Target, a TfoX N-terminal domain-containing protein from Rhodobacterales: MAYDEGLAELLRSDLSELGDVAEKKMFGGLCFMVGGHMTCLASADHGMVRVGKQAEAAALEIAGVSPMQRTGRRMPGFVEVTPEALADDRIRADLLAMALAFVRSLPPK

Starting design, a 92-residue minibinder: SERERIKRYIRELIDDAQFFIITIKQEAAILTREELEEEVRTALSYLSDLKSEIKALGPDPDMDEYAEKYRRYAEAVEKLAAGSTEGVEELL

A model of the two together, with the target as the first chain:
Amino acid sequence: MAYDEGLAELLRSDLSELGDVAEKKMFGGLCFMVGGHMTCLASADHGMVRVGKQAEAAALEIAGVSPMQRTGRRMPGFVEVTPEALADDRIRADLLAMALAFVRSLPPK
Amino acid sequence: SERERIKRYIRELIDDAQFFIITIKQEAAILTREELEEEVRTALSYLSDLKSEIKALGPDPDMDEYAEKYRRYAEAVEKLAAGSTEGVEELL
């Protein structure tokens, strides 16, 4: 599996103050698990952020954010993020805030 | 080659089915029954495509691996459709 170390470090840095964050190589990249839940991922050429179905429409209004698709299917609640957008501190913080709000609404593993 | 292209697609379907099944498992407690049914339909569509591609591939040294992944993931989806996450992690 390959992933962009720079994208991964951006995500790692923003999550660094949280407890219970694990990194796992999976799904074609480096996945960040918060409280045991898939939260975001850095791939070779984009980020992926799990904002949840209710927040997806708002996330899609952000420049550089598009619906996540895999093998011809939408992944509801996930968005794909260009490297440029993920590198923008404000965009990245906004997306991660949505993701943390969503995964914190899930039962602990 | 055609065979290599089919095998690459099979591996993509396996990865994506696994990814999607994990998301259903994590969201199981907050999904409505209608939402769960919709998510299960999507997971089954991954598995339907996987089954079709395995059949299209025909005999292959990796066939047993692909069939095993199909069986495990189909069982996982069945458990999730019944409202249970018990044993799902072990199938992934």

The site on the target is a hydrophobic patch, including Phe27, Met38, Met75 and Phe78, with positively charged Arg50, Lys53, Arg70, Arg73 and Lys109 around it. The binder meets it mainly through its first two helices. None of these binders has been made or assayed; structures and binding effects alike are predictions. Each step alters the baseline, meaning the best design so far.

## Step 1: Positions 27, 46 and 49

Problem: What does E27H/Y46M/D49Q do, spread across the binder's first two helices?

Solution: The modelled interaction gets much weaker, and the starting design stays. In the baseline, binder Glu27 and Asp49 form salt bridges with target Arg50 and Arg73 respectively, while binder Tyr46 hydrogen-bonds to the backbone of target Arg70. The variant cannot be placed reliably. Removing two acids from a positive site is a plausible cause, but no single replacement can be blamed.

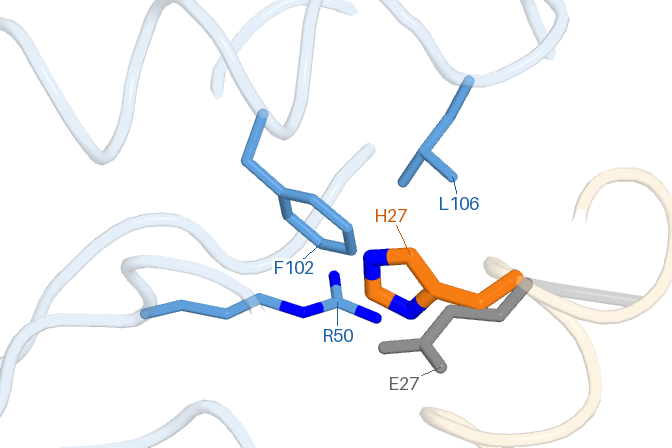
E27H overlaid on the baseline's pose, with the old side chain gray, the new one orange, and target Arg50, Phe102 and Leu106 blue. In every panel, a dashed line is a polar contact in that particular model; the text counts only contacts that most of the models share.

## Step 2: A shorter acid

Problem: E39D trims one carbon from an acid in the binder's second helix. Does that matter?

Solution: It strengthens the modelled interaction and enters the baseline. Either acid forms a salt bridge with target Lys53, but binder Leu31 now rests against that lysine too, while binder Gln26 loses a hydrogen bond to target Gly36. The shorter acid may let the surfaces settle closer around the lysine.

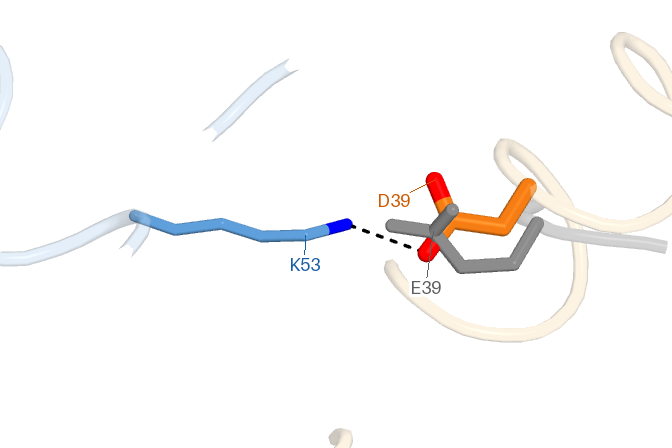
E39D beside target Lys53.

## Step 3: Charge at position 12

Problem: What follows when E12K reverses a charge in the binder's first helix?

Solution: The modelled interaction gets stronger, so E12K is carried forward. Both side chains only graze target Thr71, and binder Tyr9 regains the packing on that threonine seen at the start. These contacts do not really explain the gain.

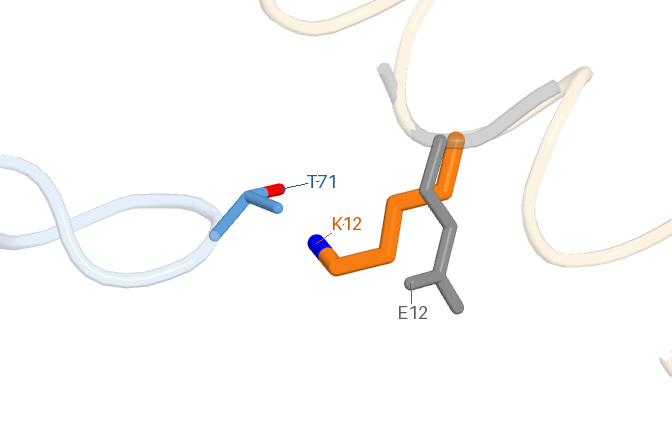
E12K near target Thr71.

## Step 4: From ring to lysine

Problem: F20K trades an aromatic ring in the first helix for a flexible, charged chain. Which way does it go?

Solution: Toward a stronger modelled interaction, and the baseline takes it up. Lysine lies against target Met75 as phenylalanine does, although its charge comes near target Lys53. Binder Lys12 gains a hydrogen bond to target Thr71, and binder Gln26 one to the backbone of target Met38. Lysine's hydrocarbon stem probably supplies enough packing while letting its neighbours adjust.

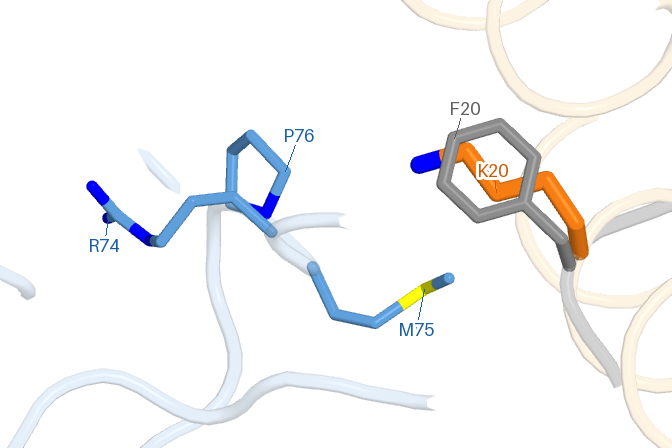
F20K with target Arg74, Met75 and Pro76.

## Step 5: Histidine at position 26

Problem: Q26H exchanges one polar side chain for another late in the first helix. How do they compare?

Solution: Histidine gives a weaker modelled interaction and is set aside. Binder Gln26 hydrogen-bonds to target Arg50 and to the backbone of target Gly36 and Met38. Histidine touches target His37 and Lys109 but makes none of those bonds. A flexible amide, donating and accepting at once, seems to reach partners that the ring cannot.

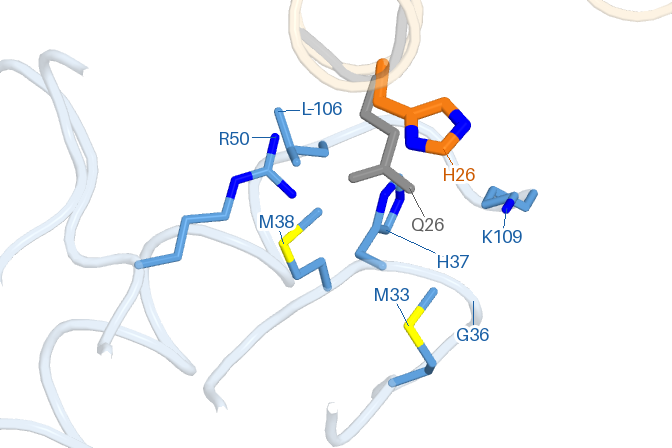
Q26H among target Gly36, His37, Met38, Arg50 and Lys109.

## Step 6: Charge at position 27

Problem: What happens when E27K reverses the charge at the end of the first helix?

Solution: The modelled interaction weakens sharply, and glutamate stays. In the baseline, binder Glu27 pairs with target Arg50 and Lys53 and leans on target Phe102; with lysine, no dependable binding arrangement emerges. The likely reason is that attraction to two positive residues becomes repulsion.

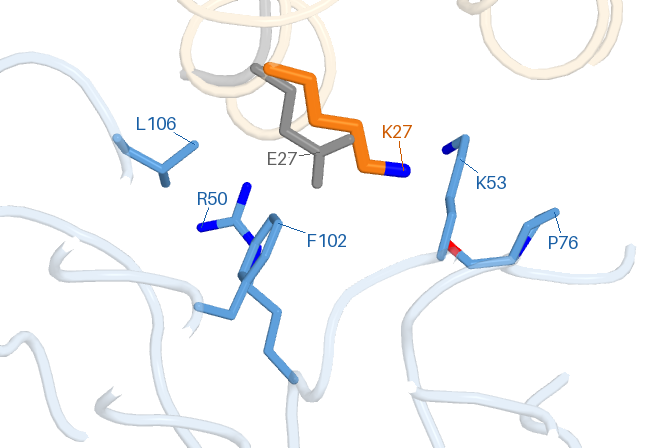
E27K overlaid on the baseline's pose, with target Arg50, Lys53 and Phe102.

## Step 7: Along the first helix

Problem: How does the binder respond to Y9N/L13M/E27P, all in its first helix?

Solution: With a far weaker modelled interaction, so none is kept. In the baseline, binder Tyr9 rests on target Thr71, which binder Leu13 only brushes; the variant's placement is too uncertain to read. Proline removes the salt bridges of binder Glu27 and may distort the helix end, although the other replacements could contribute.

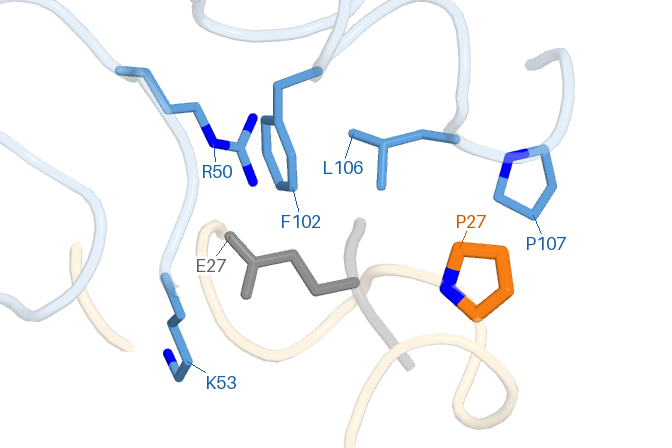
E27P overlaid on the baseline's pose, near target Arg50, Lys53 and Phe102.

## Step 8: Tyrosine at position 25

Problem: K25Y puts a neutral ring in place of a first-helix lysine. What changes?

Solution: The modelled interaction stays about the same, and so lysine remains. Binder Lys25 sits near the like charge of target Lys109, whereas tyrosine finds no lasting partner. Any repulsion between the lysines is probably mild, perhaps because both can move apart.

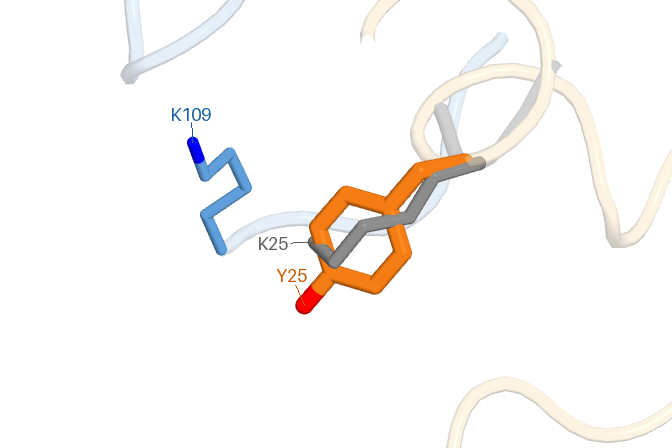
K25Y near target Lys109.

## Step 9: Methionine at position 19

Problem: What is the effect of F19M, an exchange of hydrophobic side chains in the first helix?

Solution: The modelled interaction is essentially unchanged, and the baseline keeps Phe19. Both side chains nestle among target Phe27, Met38, Met68, Arg70, Met75 and Phe78. This pocket apparently accepts a pliable nonpolar chain as readily as an aromatic ring.

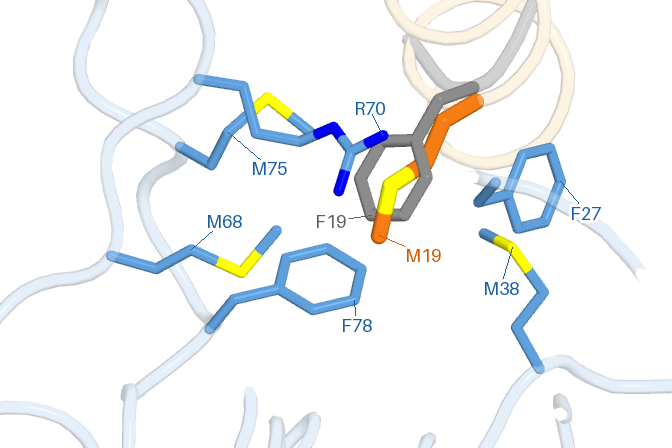
F19M among target Phe27, Met38, Met68, Arg70, Met75 and Phe78.

## Step 10: Aspartate at position 38

Problem: E38D shortens another acid in the second helix. What comes of it?

Solution: The modelled interaction holds level, and the replacement is not adopted. Neither acid keeps a steady hold on the target, which may be why length matters little here.

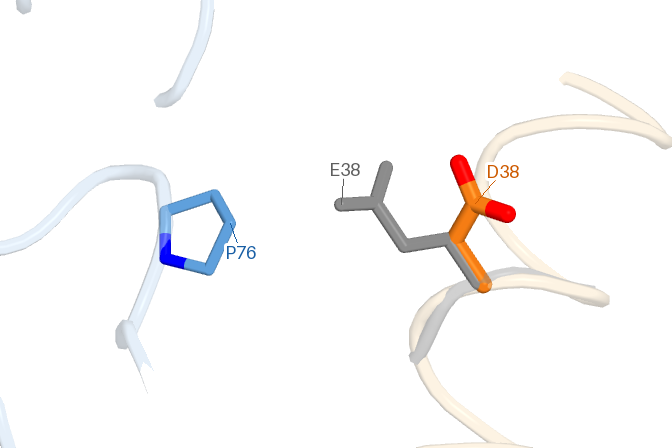
E38D with target Pro76.

## Step 11: Methionine at position 20

Problem: K20M removes a first-helix charge but retains a long chain. How does it fare?

Solution: There is no appreciable change in the modelled interaction, so binder Lys20 stays. Methionine keeps the contact with target Met75 and removes the like charge near target Lys53. Since it matches lysine, the gain in step 4 probably owes more to exchanging a ring for a flexible chain than to adding charge.

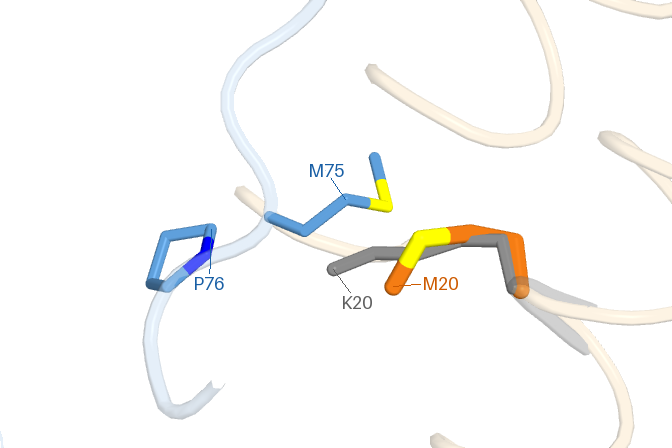
K20M beside target Met75 and Pro76.

## Step 12: Glutamine at position 19

Problem: F19Q brings in a polar side chain about as long as methionine. What should we expect?

Solution: A much weaker modelled interaction, which leaves the baseline as it is. Binder Phe19 fills a pocket lined mostly by target methionines and phenylalanines, and the glutamine variant finds no convincing fit. With methionine tolerated, the likely trouble is the cost of burying an amide among nonpolar groups.

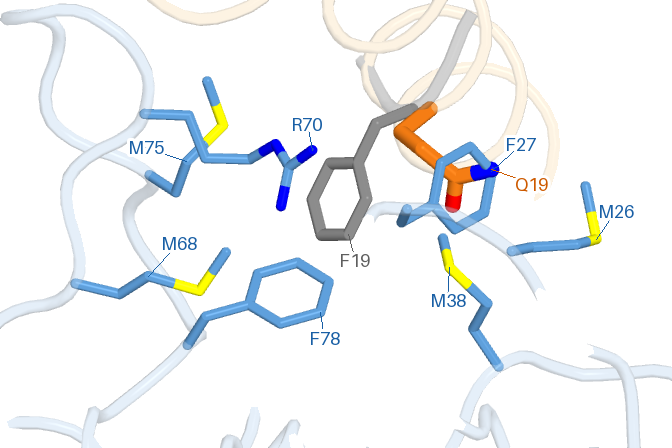
F19Q overlaid on the baseline's pose, among target Phe27, Met38, Met68, Met75 and Phe78.

## Step 13: Three ring side chains

Problem: Y9H/Q26W/E89Y alters the first helix and a loop near the binder's C terminus. What is the result?

Solution: The modelled interaction becomes far weaker, and all three are dropped. Binder Trp26 touches target Phe27, Met38, Arg50 and Lys109 but lacks glutamine's hydrogen bonds, and binder Phe19 and Ile22 lose contact with target Met38. Binder Tyr89 gives up the salt bridge to target Lys109, and binder His9 hardly reaches target Thr71. Tryptophan may wedge the surfaces apart, but its share is not isolated.

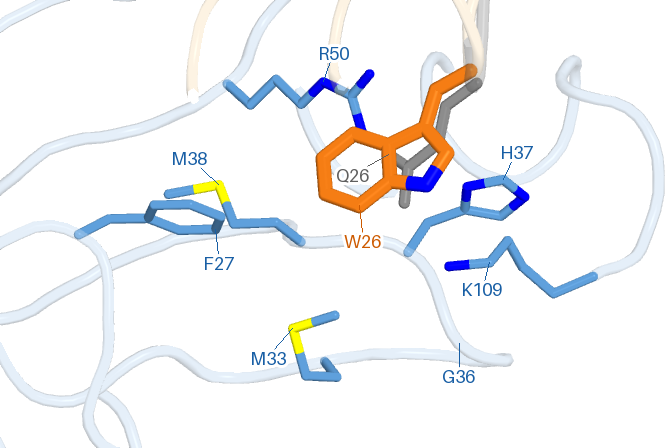
Q26W among target Phe27, Gly36, Met38, Arg50 and Lys109.

## Step 14: Positions 18, 23 and 46

Problem: What does Q18H/T23S/Y46F do, with two replacements in the first helix and one in the second?

Solution: The modelled interaction grows stronger, and all three join the baseline. Binder His18 lies on target Phe27, as glutamine does. Binder Ser23 keeps threonine's contact with target Phe78 and adds a backbone hydrogen bond with target Arg50. Binder Phe46 loses tyrosine's hydrogen bond but still sits against target Arg70, Arg73 and Met75. The smaller serine may allow a closer approach, though the credit belongs to the set.

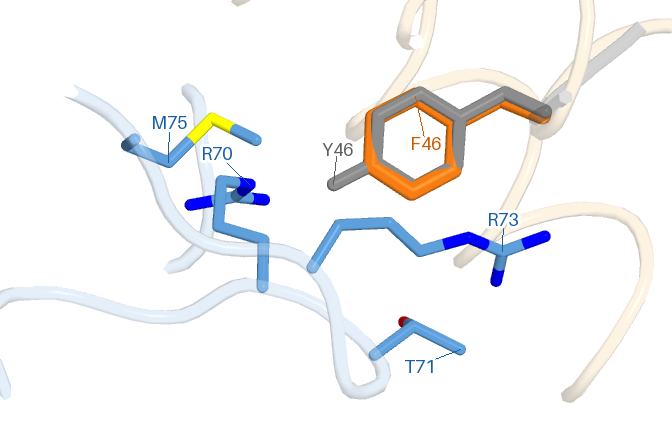
Y46F with target Arg70, Thr71, Arg73 and Met75.

## Step 15: Isoleucine at position 9

Problem: Does Y9I, early in the first helix, make a difference?

Solution: The modelled interaction remains much as it is, and tyrosine is retained. Binder Tyr9 rests on target Thr71, while isoleucine makes no consistent contact. That packing therefore seems to contribute little.

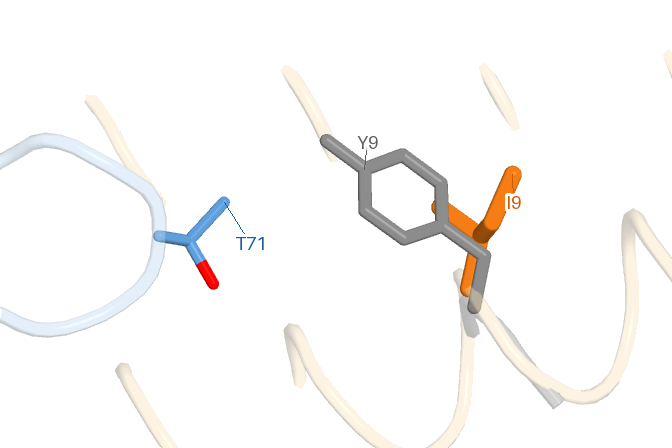
Y9I near target Thr71.

## Step 16: Tryptophan at position 46

Problem: F46W enlarges a ring in the second helix. How does the target receive it?

Solution: The modelled interaction gets weaker, so binder Phe46 stays. Tryptophan meets the same target residues, Arg70, Arg73 and Met75, and binder Asp15 even gains a salt bridge to target Arg70. The contacts do not account for the loss; the larger ring may simply fit less comfortably.

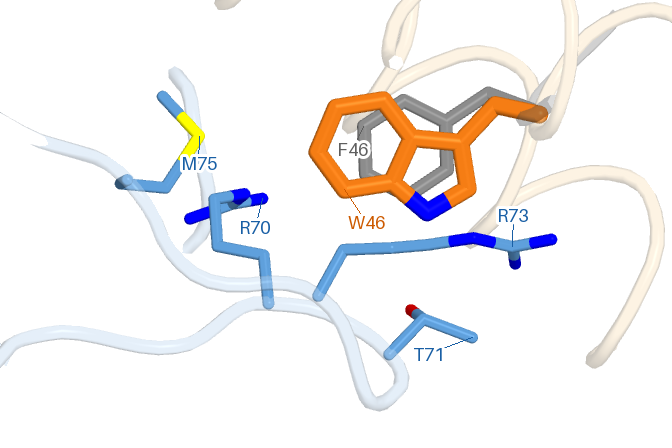
F46W with target Arg70, Thr71, Arg73 and Met75.

## What the target wants

The best design carries E12K/Q18H/F20K/T23S/E39D/Y46F, and its modelled interaction is far stronger than that of the start.

Final sequence: SERERIKRYIRKLIDDAHFKIISIKQEAAILTREELEEDVRTALSFLSDLKSEIKALGPDPDMDEYAEKYRRYAEAVEKLAAGSTEGVEELL

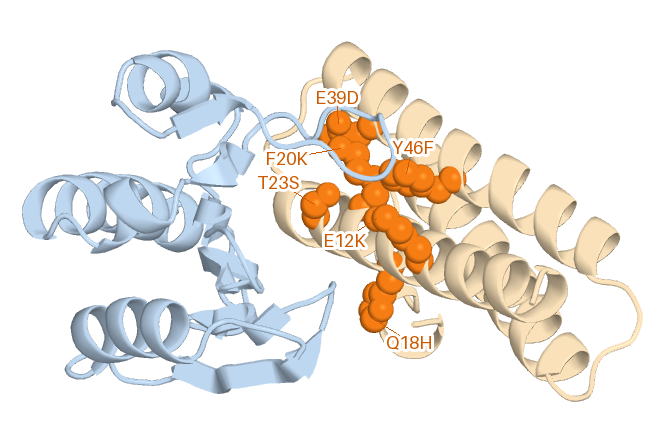
The whole final complex, with the target pale blue, the binder pale orange and side chains that differ from the start as orange spheres.

The predictions favor a hydrophobic anchor surrounded by well-placed polar groups. Binder position 19 needs a sizeable nonpolar side chain, phenylalanine or methionine, for the target's methionine-rich pocket. Position 26 favors glutamine, whose amide reaches the target backbone and Arg50, and position 27 favors glutamate opposite that same arginine.

Around this core, the models prefer a flexible chain at binder position 20, aspartate at 39 facing target Lys53, and phenylalanine over tryptophan at 46. Binder Asp16, Asp49 and Glu89 also pair with the target's positive rim, although none is tested alone. Positions 9, 25 and 38 tolerate the single replacements tried.

The predictions argue against a polar group at binder position 19, rings at 26 and a positive charge at 27. Charge is best judged position by position: lysine strengthens the modelled interaction at 12 and 20, even against this positive site, yet greatly weakens it at 27, where it displaces salt bridges.